# Nanobody variants against a GIY-YIG domain-containing protein

The surface covered by this nanobody is a stretch of β-strands flanked by helices, on a GIY-YIG domain-containing protein from Alphaproteobacteria. Leucines, alanines and aromatic rings make much of it nonpolar, with charged side chains scattered among them.

Target sequence: MPVQAGFVYVIGCADARGYVTYVGWTVDLDRRLARHNAGTGAKSTRGRVWSLLYAERLGDRRAAMSREWNLKRDRALRRRLALAAQGLG

Starting nanobody: EVQLVESGGGVVQPGGSLRLSCAASGFTSSIVVMYWYRQAAGIERELIASITRYGVTRYVDSVKGRFTISRDNSENTMYLQMNSLRAEDTGLYYCASYPAVRGGGGRRFTEYWGQGTLVTVSS

Predicted complex (target, then binder):
Amino acid sequence: MPVQAGFVYVIGCADARGYVTYVGWTVDLDRRLARHNAGTGAKSTRGRVWSLLYAERLGDRRAAMSREWNLKRDRALRRRLALAAQGLG
Amino acid sequence: EVQLVESGGGVVQPGGSLRLSCAASGFTSSIVVMYWYRQAAGIERELIASITRYGVTRYVDSVKGRFTISRDNSENTMYLQMNSLRAEDTGLYYCASYPAVRGGGGRRFTEYWGQGTLVTVSS
Repeated sequence: MPVQAGFVYVIGCADARGYVTYVGWTVDLDRRLARHNAGTGAKSTRGRVWSLLYAERLGDRRAAMSREWNLKRDRALRRRLALAAQGLG
Repeated sequence: EVQLVESGGGVVQPGGSLRLSCAASGFTSSIVVMYWYRQAAGIERELIASITRYGVTRYVDSVKGRFTISRDNSENTMYLQMNSLRAEDTGLYYCASYPAVRGGGGRRFTEYWGQGTLVTVSS
């Protein structure tokens, strides 16, 4: 059976208190982003309108999950993406 | 309608340089991130560099310090400057892109790929 590709992504949103980012993984990026914007993606993403800041295709689910774990911990990268999206970088 | 066209591949000696280009047409204001991937014979395609529409770059360790990705948004073109080339850099180099996701509208995120440009590093 062919191995299904996975995606890791970073989305961002301007909030009253600042700019917020969220890191996730999925096998269906379009569906996952639609769920975040409809308020059914994750608790931390509810009530916001999100823009895609970064996405990366990985060869399988395991690679995407591992990459997501690393990206969640990469605060410097997330800050760079957030600042650049706001024109503050 | 959407096309990504790579160019600039060729044969070069170890230690040499090449500059690859990727021209995107058919959708210009919606490209969130552009990538360079490479594929050596018998190996899975690997991501080597990426750049977001806001200029945030990333590189894999094997090319850091040697390769530079850049993007000209006015021409919707991405470049890869490859210096200090090595035999292990030989392969097909692909440009890829992800369009922006639009909220509420009829849209579909579809990754797009070029056909590849061959880089051969040999003495």

Every structure and outcome here is a computed prediction, and none rests on a binding measurement. Residues are numbered sequentially along each chain, without an antibody numbering scheme. Each variant is made from, and compared with, the working design, meaning the best design so far.

1. Y35G/S50Y/R58K edits three residues facing the target's strands. Tyr35 in CDR1 hydrogen-bonds to the backbone of target Ala55, and Ser50 in CDR2 grazes target Tyr54. Arg58, also in CDR2, hydrogen-bonds to that tyrosine and forms a salt bridge with target Glu56. The variant ranks worse and has no reliable pose. A ring in place of the small serine may crowd the interface, but the edits cannot be judged separately.

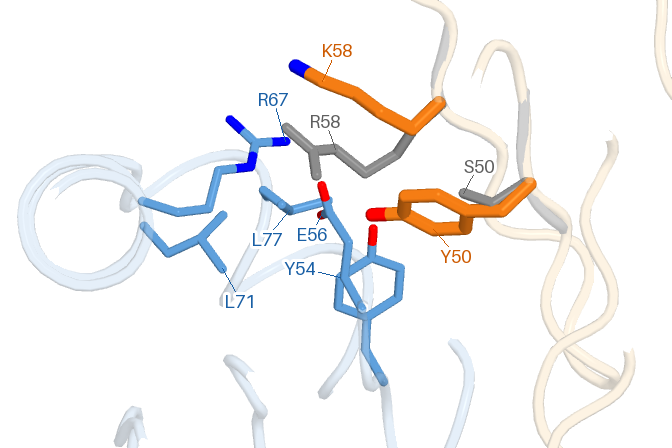
R58K and S50Y near target Tyr54, Glu56 and Leu77, with old side chains in gray, new ones in orange and target residues in blue. Throughout, dashed lines are the polar contacts of just the one model drawn; a bond that most other predictions lack is treated as absent in the text.

2. In Y54L/Y98Q/F109Y, three aromatic residues change. The binder's Tyr54 (CDR2) rests on target Ala84 and Ala85. In CDR3, Tyr98 lies against target Phe7, and the backbone of Phe109 hydrogen-bonds to target Asp30. The calculation disfavors the combination and cannot place it confidently. Both CDR3 edits add polarity, which may suit their largely nonpolar surroundings poorly.

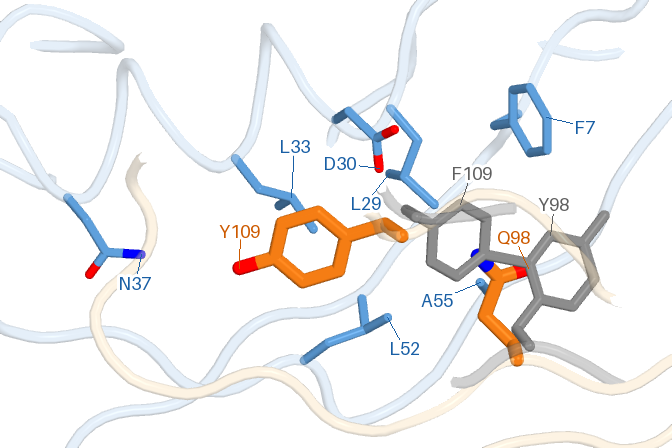
F109Y and Y98Q with target Phe7, Leu29, Asp30 and Ala55.

3. V33I/E111W enlarges Val33 in CDR1, which touches target Tyr54, and replaces Glu111 in CDR3, the salt-bridge partner of target Arg57. The modelled interface deteriorates, leaving the pose uncertain. Loss of the charge pair is a plausible cause, as is the added bulk.

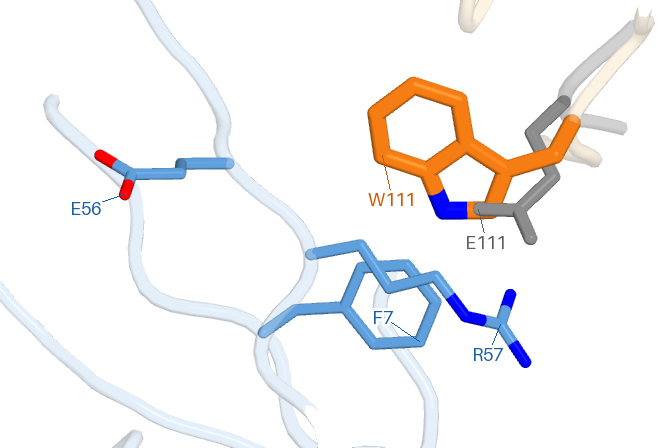
E111W beside target Phe7, Glu56 and Arg57.

4. V56T/R58S/R107Y puts a hydroxyl on CDR2 position 56, where valine sits against target Arg80 and Leu81. It also removes the arginine paired with target Glu56 and replaces Arg107 in CDR3, which has no steady partner. This variant is expected to be a weaker binder. Its contacts are unresolved, but small polar residues may cover target Leu77 and Leu81 less well.

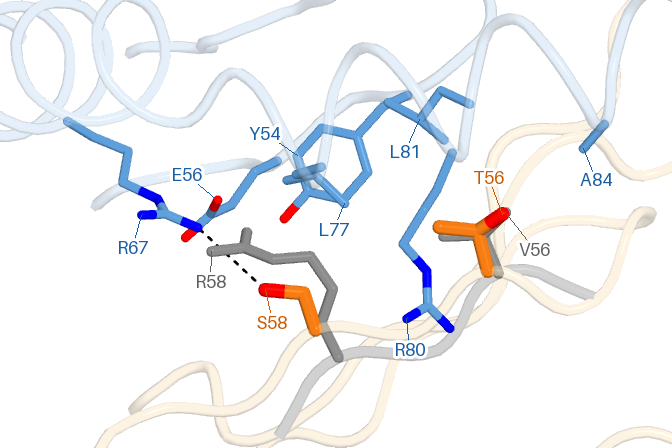
R58S and V56T with target Glu56, Leu77, Arg80 and Leu81.

5. V32I/R58Y/R108K spans all three CDRs. Val32 lies on target Leu52 and Leu53, Arg58 sits near target Arg67 as well as Glu56, and Arg108 brushes target Asp30. The ranking is about the same, and the edits are not kept. Ile32 and Lys108 make only glancing contact, Tyr58 leans on target Arg67, and binder Ser50 gains a hydrogen bond to target Tyr54. That bond and relief of the repulsion between arginines may offset the lost salt bridge.

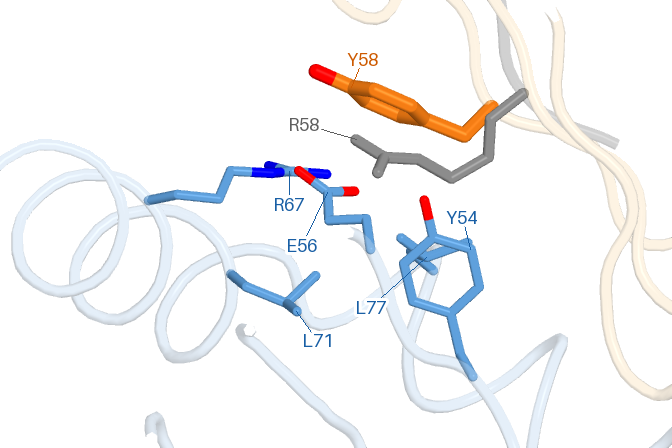
R58Y among target Tyr54, Glu56 and Arg67.

6. Y54L/R108N/E111D takes the CDR2 ring off target Ala84 and Ala85, removes a positive charge near target Asp30, and shortens the acid paired with target Arg57. It ranks worse, with no dependable pose. Aspartate keeps the charge but may lack the reach for the salt bridge, although the other edits could also contribute.

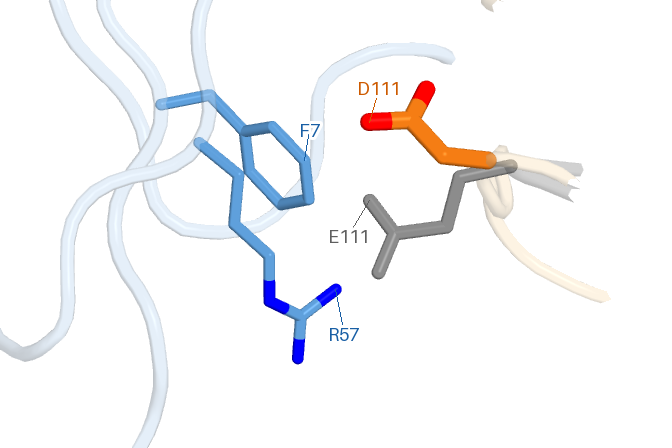
E111D with target Phe7 and Arg57.

7. Y35V/S50Y/T52W shrinks the CDR1 residue lying on target Ala55 and Glu56 and enlarges two in CDR2. Ser50 and Thr52 both skim target Tyr54, the latter also Leu53 and Leu81. Together the edits are predicted to be harmful, and no clear binding geometry emerges. Light contact need not mean spare room, and the large rings may not fit.

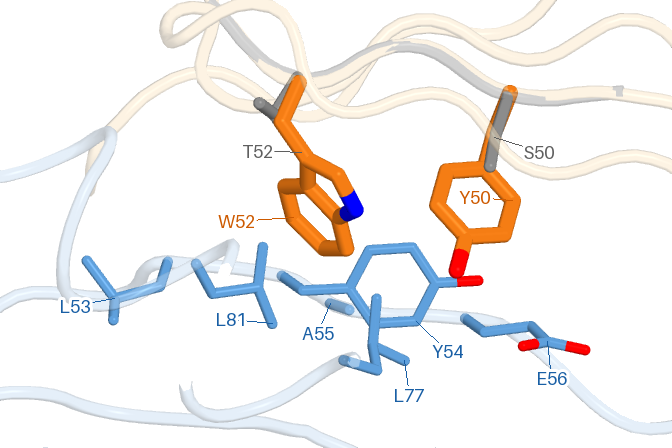
T52W and S50Y near target Leu53, Tyr54 and Leu81.

8. V33M/Y35G/R107S lengthens the CDR1 residue on target Tyr54, removes the ring bonded to the backbone of target Ala55, and trims the unengaged Arg107. The variant ranks better and becomes the working design. Met33 reaches target Tyr54 and Ala55, Gly35 has no steady contact, and Ser107 grazes target Asp30 and Asn37. Binder Trp113 now meets target Arg57, while Tyr98 leaves target Phe7. Removing bulk may let the binder settle differently, but no single edit can take the credit.

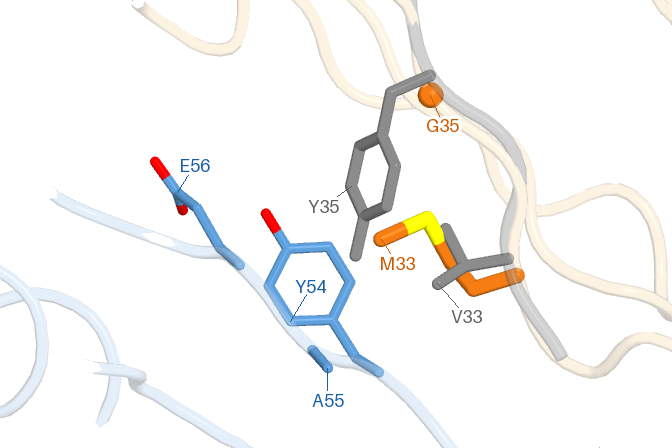
V33M and Y35G against target Tyr54, Ala55 and Glu56.

9. Y54G/T57E alters CDR2, where the binder's Tyr54 covers target Ala84 and Ala85 and the backbone of Thr57 hydrogen-bonds to target Arg80. The modelled interface improves, and both edits are carried forward. Gly54 only brushes target Ala84 and Gly89, and Glu57 keeps the backbone bond. The contacts do not explain the gain. Glycine may ease the loop's turn, or the acid may complement target Arg80, though no salt bridge appears.

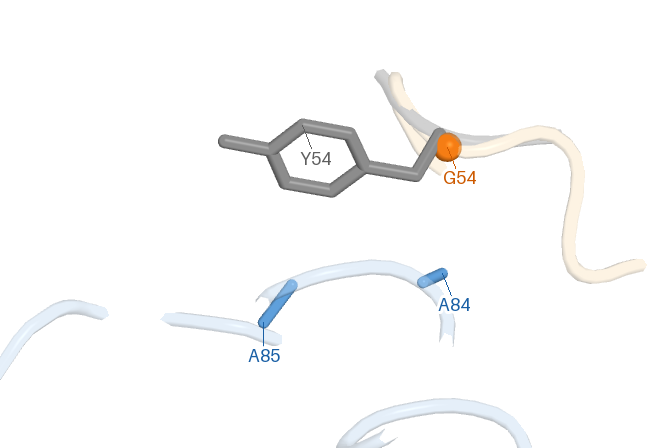
Y54G beside target Ala84 and Ala85.

10. G54A/E57M/Y98M adds a methyl group near target Ala84, neutralizes the residue bonded to target Arg80, and replaces Tyr98, which now rests on target Ala55. The result ranks far worse and cannot be positioned reliably. Flexible methionine may be a poor substitute for the flat ring, and the CDR2 edits may undo the preceding gain.

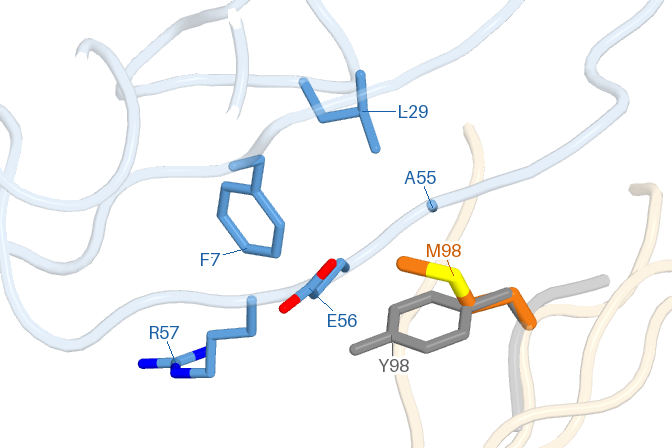
Y98M with target Phe7, Ala55 and Arg57.

11. M33D/F109Y changes Met33, which lies on target Tyr54, and Phe109, which nestles among target Leu29, Asp30, Leu33 and Leu52. A much weaker binder is expected, and the pose is undetermined. Either edit could be responsible, since burying a carboxylate or hydroxyl against nonpolar atoms costs it hydrogen bonds to water.

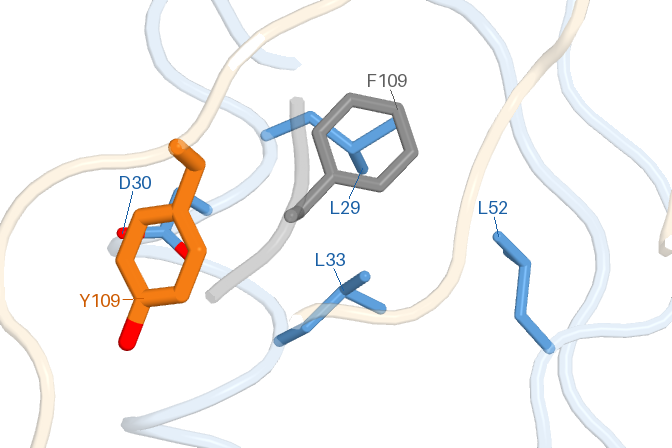
F109Y among target Leu29, Asp30, Leu33 and Leu52.

12. Y98Q exchanges the CDR3 ring on target Ala55 for a polar amide. The calculation strongly disfavors it and yields no trustworthy pose. Here the effect belongs to one edit. The ring probably supplies a broad, rigid packing surface that glutamine lacks, and it may also support the loop itself.

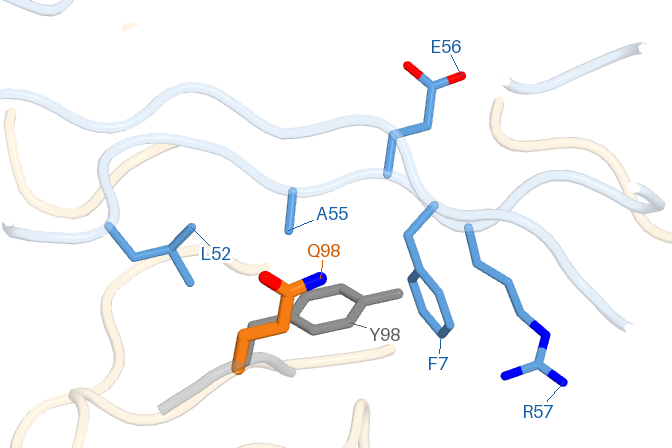
Y98Q near target Phe7, Leu52 and Ala55.

13. V32I/M33V edits the CDR1 pair covering target Leu52, Leu53 and Tyr54. The change is predicted to be harmless but brings no gain, so the working design stands. Ile32 contacts target Leu53, Val33 stays on target Tyr54, and binder Ser50 hydrogen-bonds to that tyrosine. Nonpolar character seems to matter more here than exact shape.

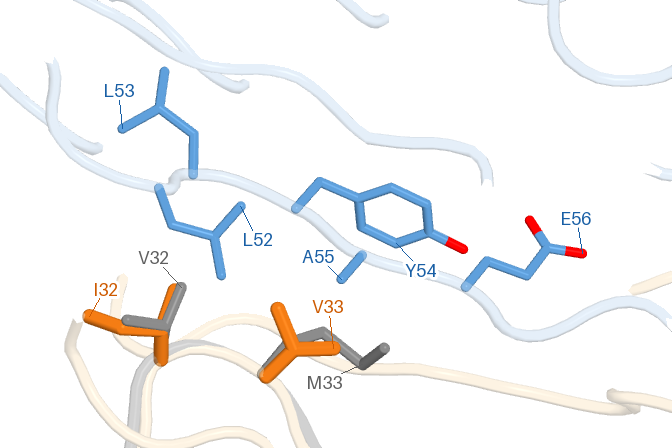
M33V and V32I along target Leu52, Leu53 and Tyr54.

14. R58V/F109L replaces the arginine that pairs with target Glu56 and lies on Tyr54 and Leu77, along with the CDR3 ring among the target's leucines. The variant ranks about level and is not adopted. Val58 still covers target Tyr54 and Leu77. Leu109 keeps contact with target Leu29 and Leu52 and the backbone bond to Asp30, and binder Ser50 again bonds to target Tyr54. Retained nonpolar packing may explain why the salt bridge can be spared.

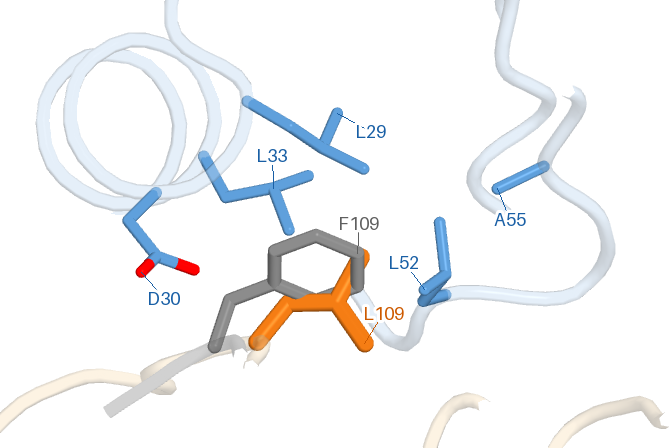
F109L with target Leu29, Asp30, Leu33 and Leu52.

15. M33N/Y98T/V101Y puts small polar residues at the positions touching target Tyr54 and Ala55, and enlarges Val101 in CDR3, which meets target Leu33. The modelled interface deteriorates sharply, with no convincing pose. Losing the Tyr98 ring could be enough, judging by variant 12, though the other edits may add to the cost.

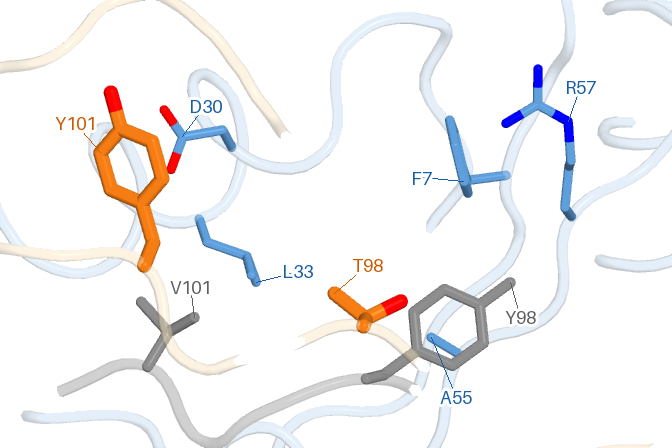
V101Y and Y98T near target Phe7, Leu33 and Ala55.

16. P99S replaces a CDR3 proline that only grazes target Leu52. The variant ranks far better and becomes the working design. Ser99 has no steady target contact, but its neighbor Ala100 now settles on target Leu52. Binder Val101 and Trp113 leave target Leu33 and Arg57, respectively. The benefit is probably indirect: proline restricts the backbone, and serine may let the loop take a better-fitting shape.

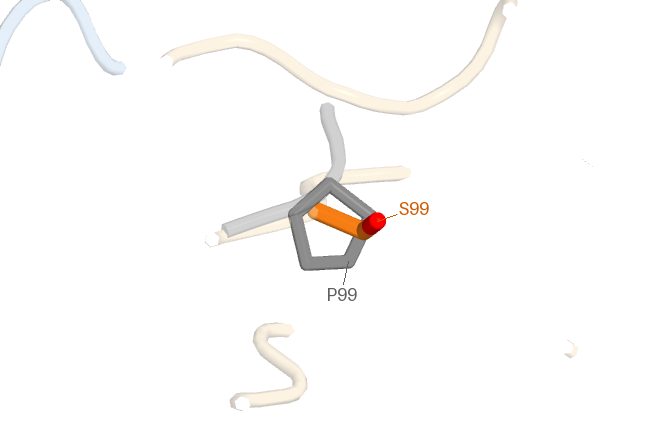
P99S in the binder, with no target residue close enough to be drawn.

17. V56Y/R102L enlarges the CDR2 valine on target Arg80 and Leu81 and replaces the CDR3 arginine on target Val49. The pair is predicted to be very harmful and is not kept. Tyr56 adds contact with target Leu77, Leu102 shifts to target Ser51, and Ser107 bonds to the backbone of target Ala34. However, Glu57 loses its backbone bond to target Arg80. The larger ring may push CDR2 away from the helix, although R102L could share the blame.

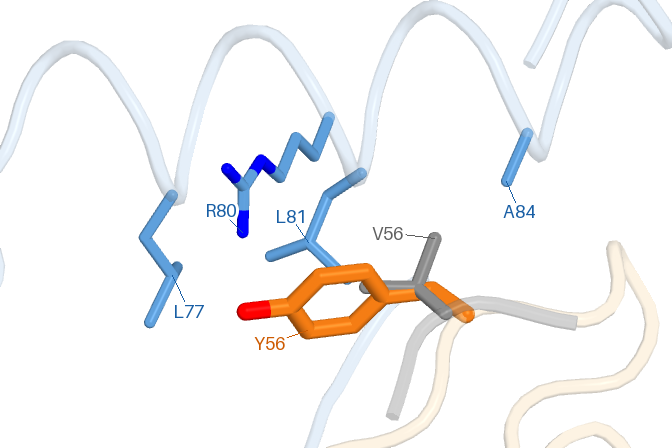
V56Y against target Leu77, Arg80, Leu81 and Ala84.

The best design overall is variant 16, which carries V33M/Y35G/Y54G/T57E/P99S/R107S. It ranks far better than the start, and its interface is predicted with confidence.

Final sequence: EVQLVESGGGVVQPGGSLRLSCAASGFTSSIVMMGWYRQAAGIERELIASITRGGVERYVDSVKGRFTISRDNSENTMYLQMNSLRAEDTGLYYCASYSAVRGGGGSRFTEYWGQGTLVTVSS

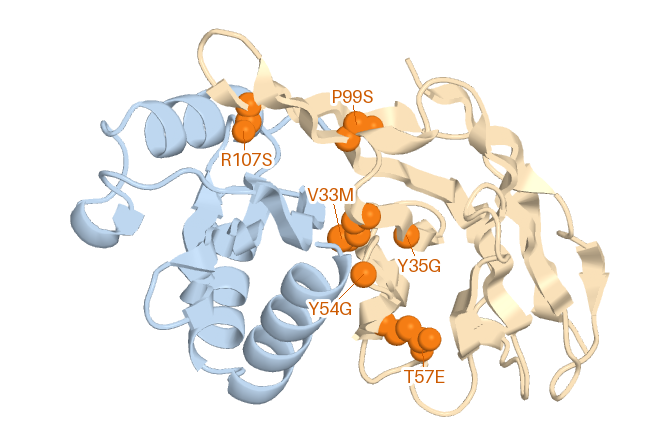
The whole final complex, with the target in pale blue, the binder in pale orange and side chains that differ from the start as orange spheres.

The predictions favor a binder that covers the target's strand from Leu52 to Ala55 with nonpolar surface, supplied by Val32, Met33, Tyr98 and Ala100. Tyrosine at 98 has the clearest support, while positions 32 and 33 tolerate some aliphatic exchange. On the flanks, the favored designs place valine at 56 against target Arg80 and Leu81, and phenylalanine at 109 against target Leu29 and Leu52, where leucine also appears acceptable.

They also keep backbone hydrogen bonds from binder positions 57 and 109 to target Arg80 and Asp30, and the salt bridge from Glu111 to target Arg57. Binder position 58 seems less dependent on charge, since variants with tyrosine or valine there rank level with arginine. Serine is strongly favored over proline at 99, whereas Gly35, Gly54, Glu57 and Ser107 are supported only as parts of combinations.

The calculation disfavors variants with polar replacements at binder positions 33, 98 or 109, large rings at 50, 52 or 56, or a substitute for Glu111. Apart from Y98Q, these warnings come from grouped edits and are correspondingly less certain.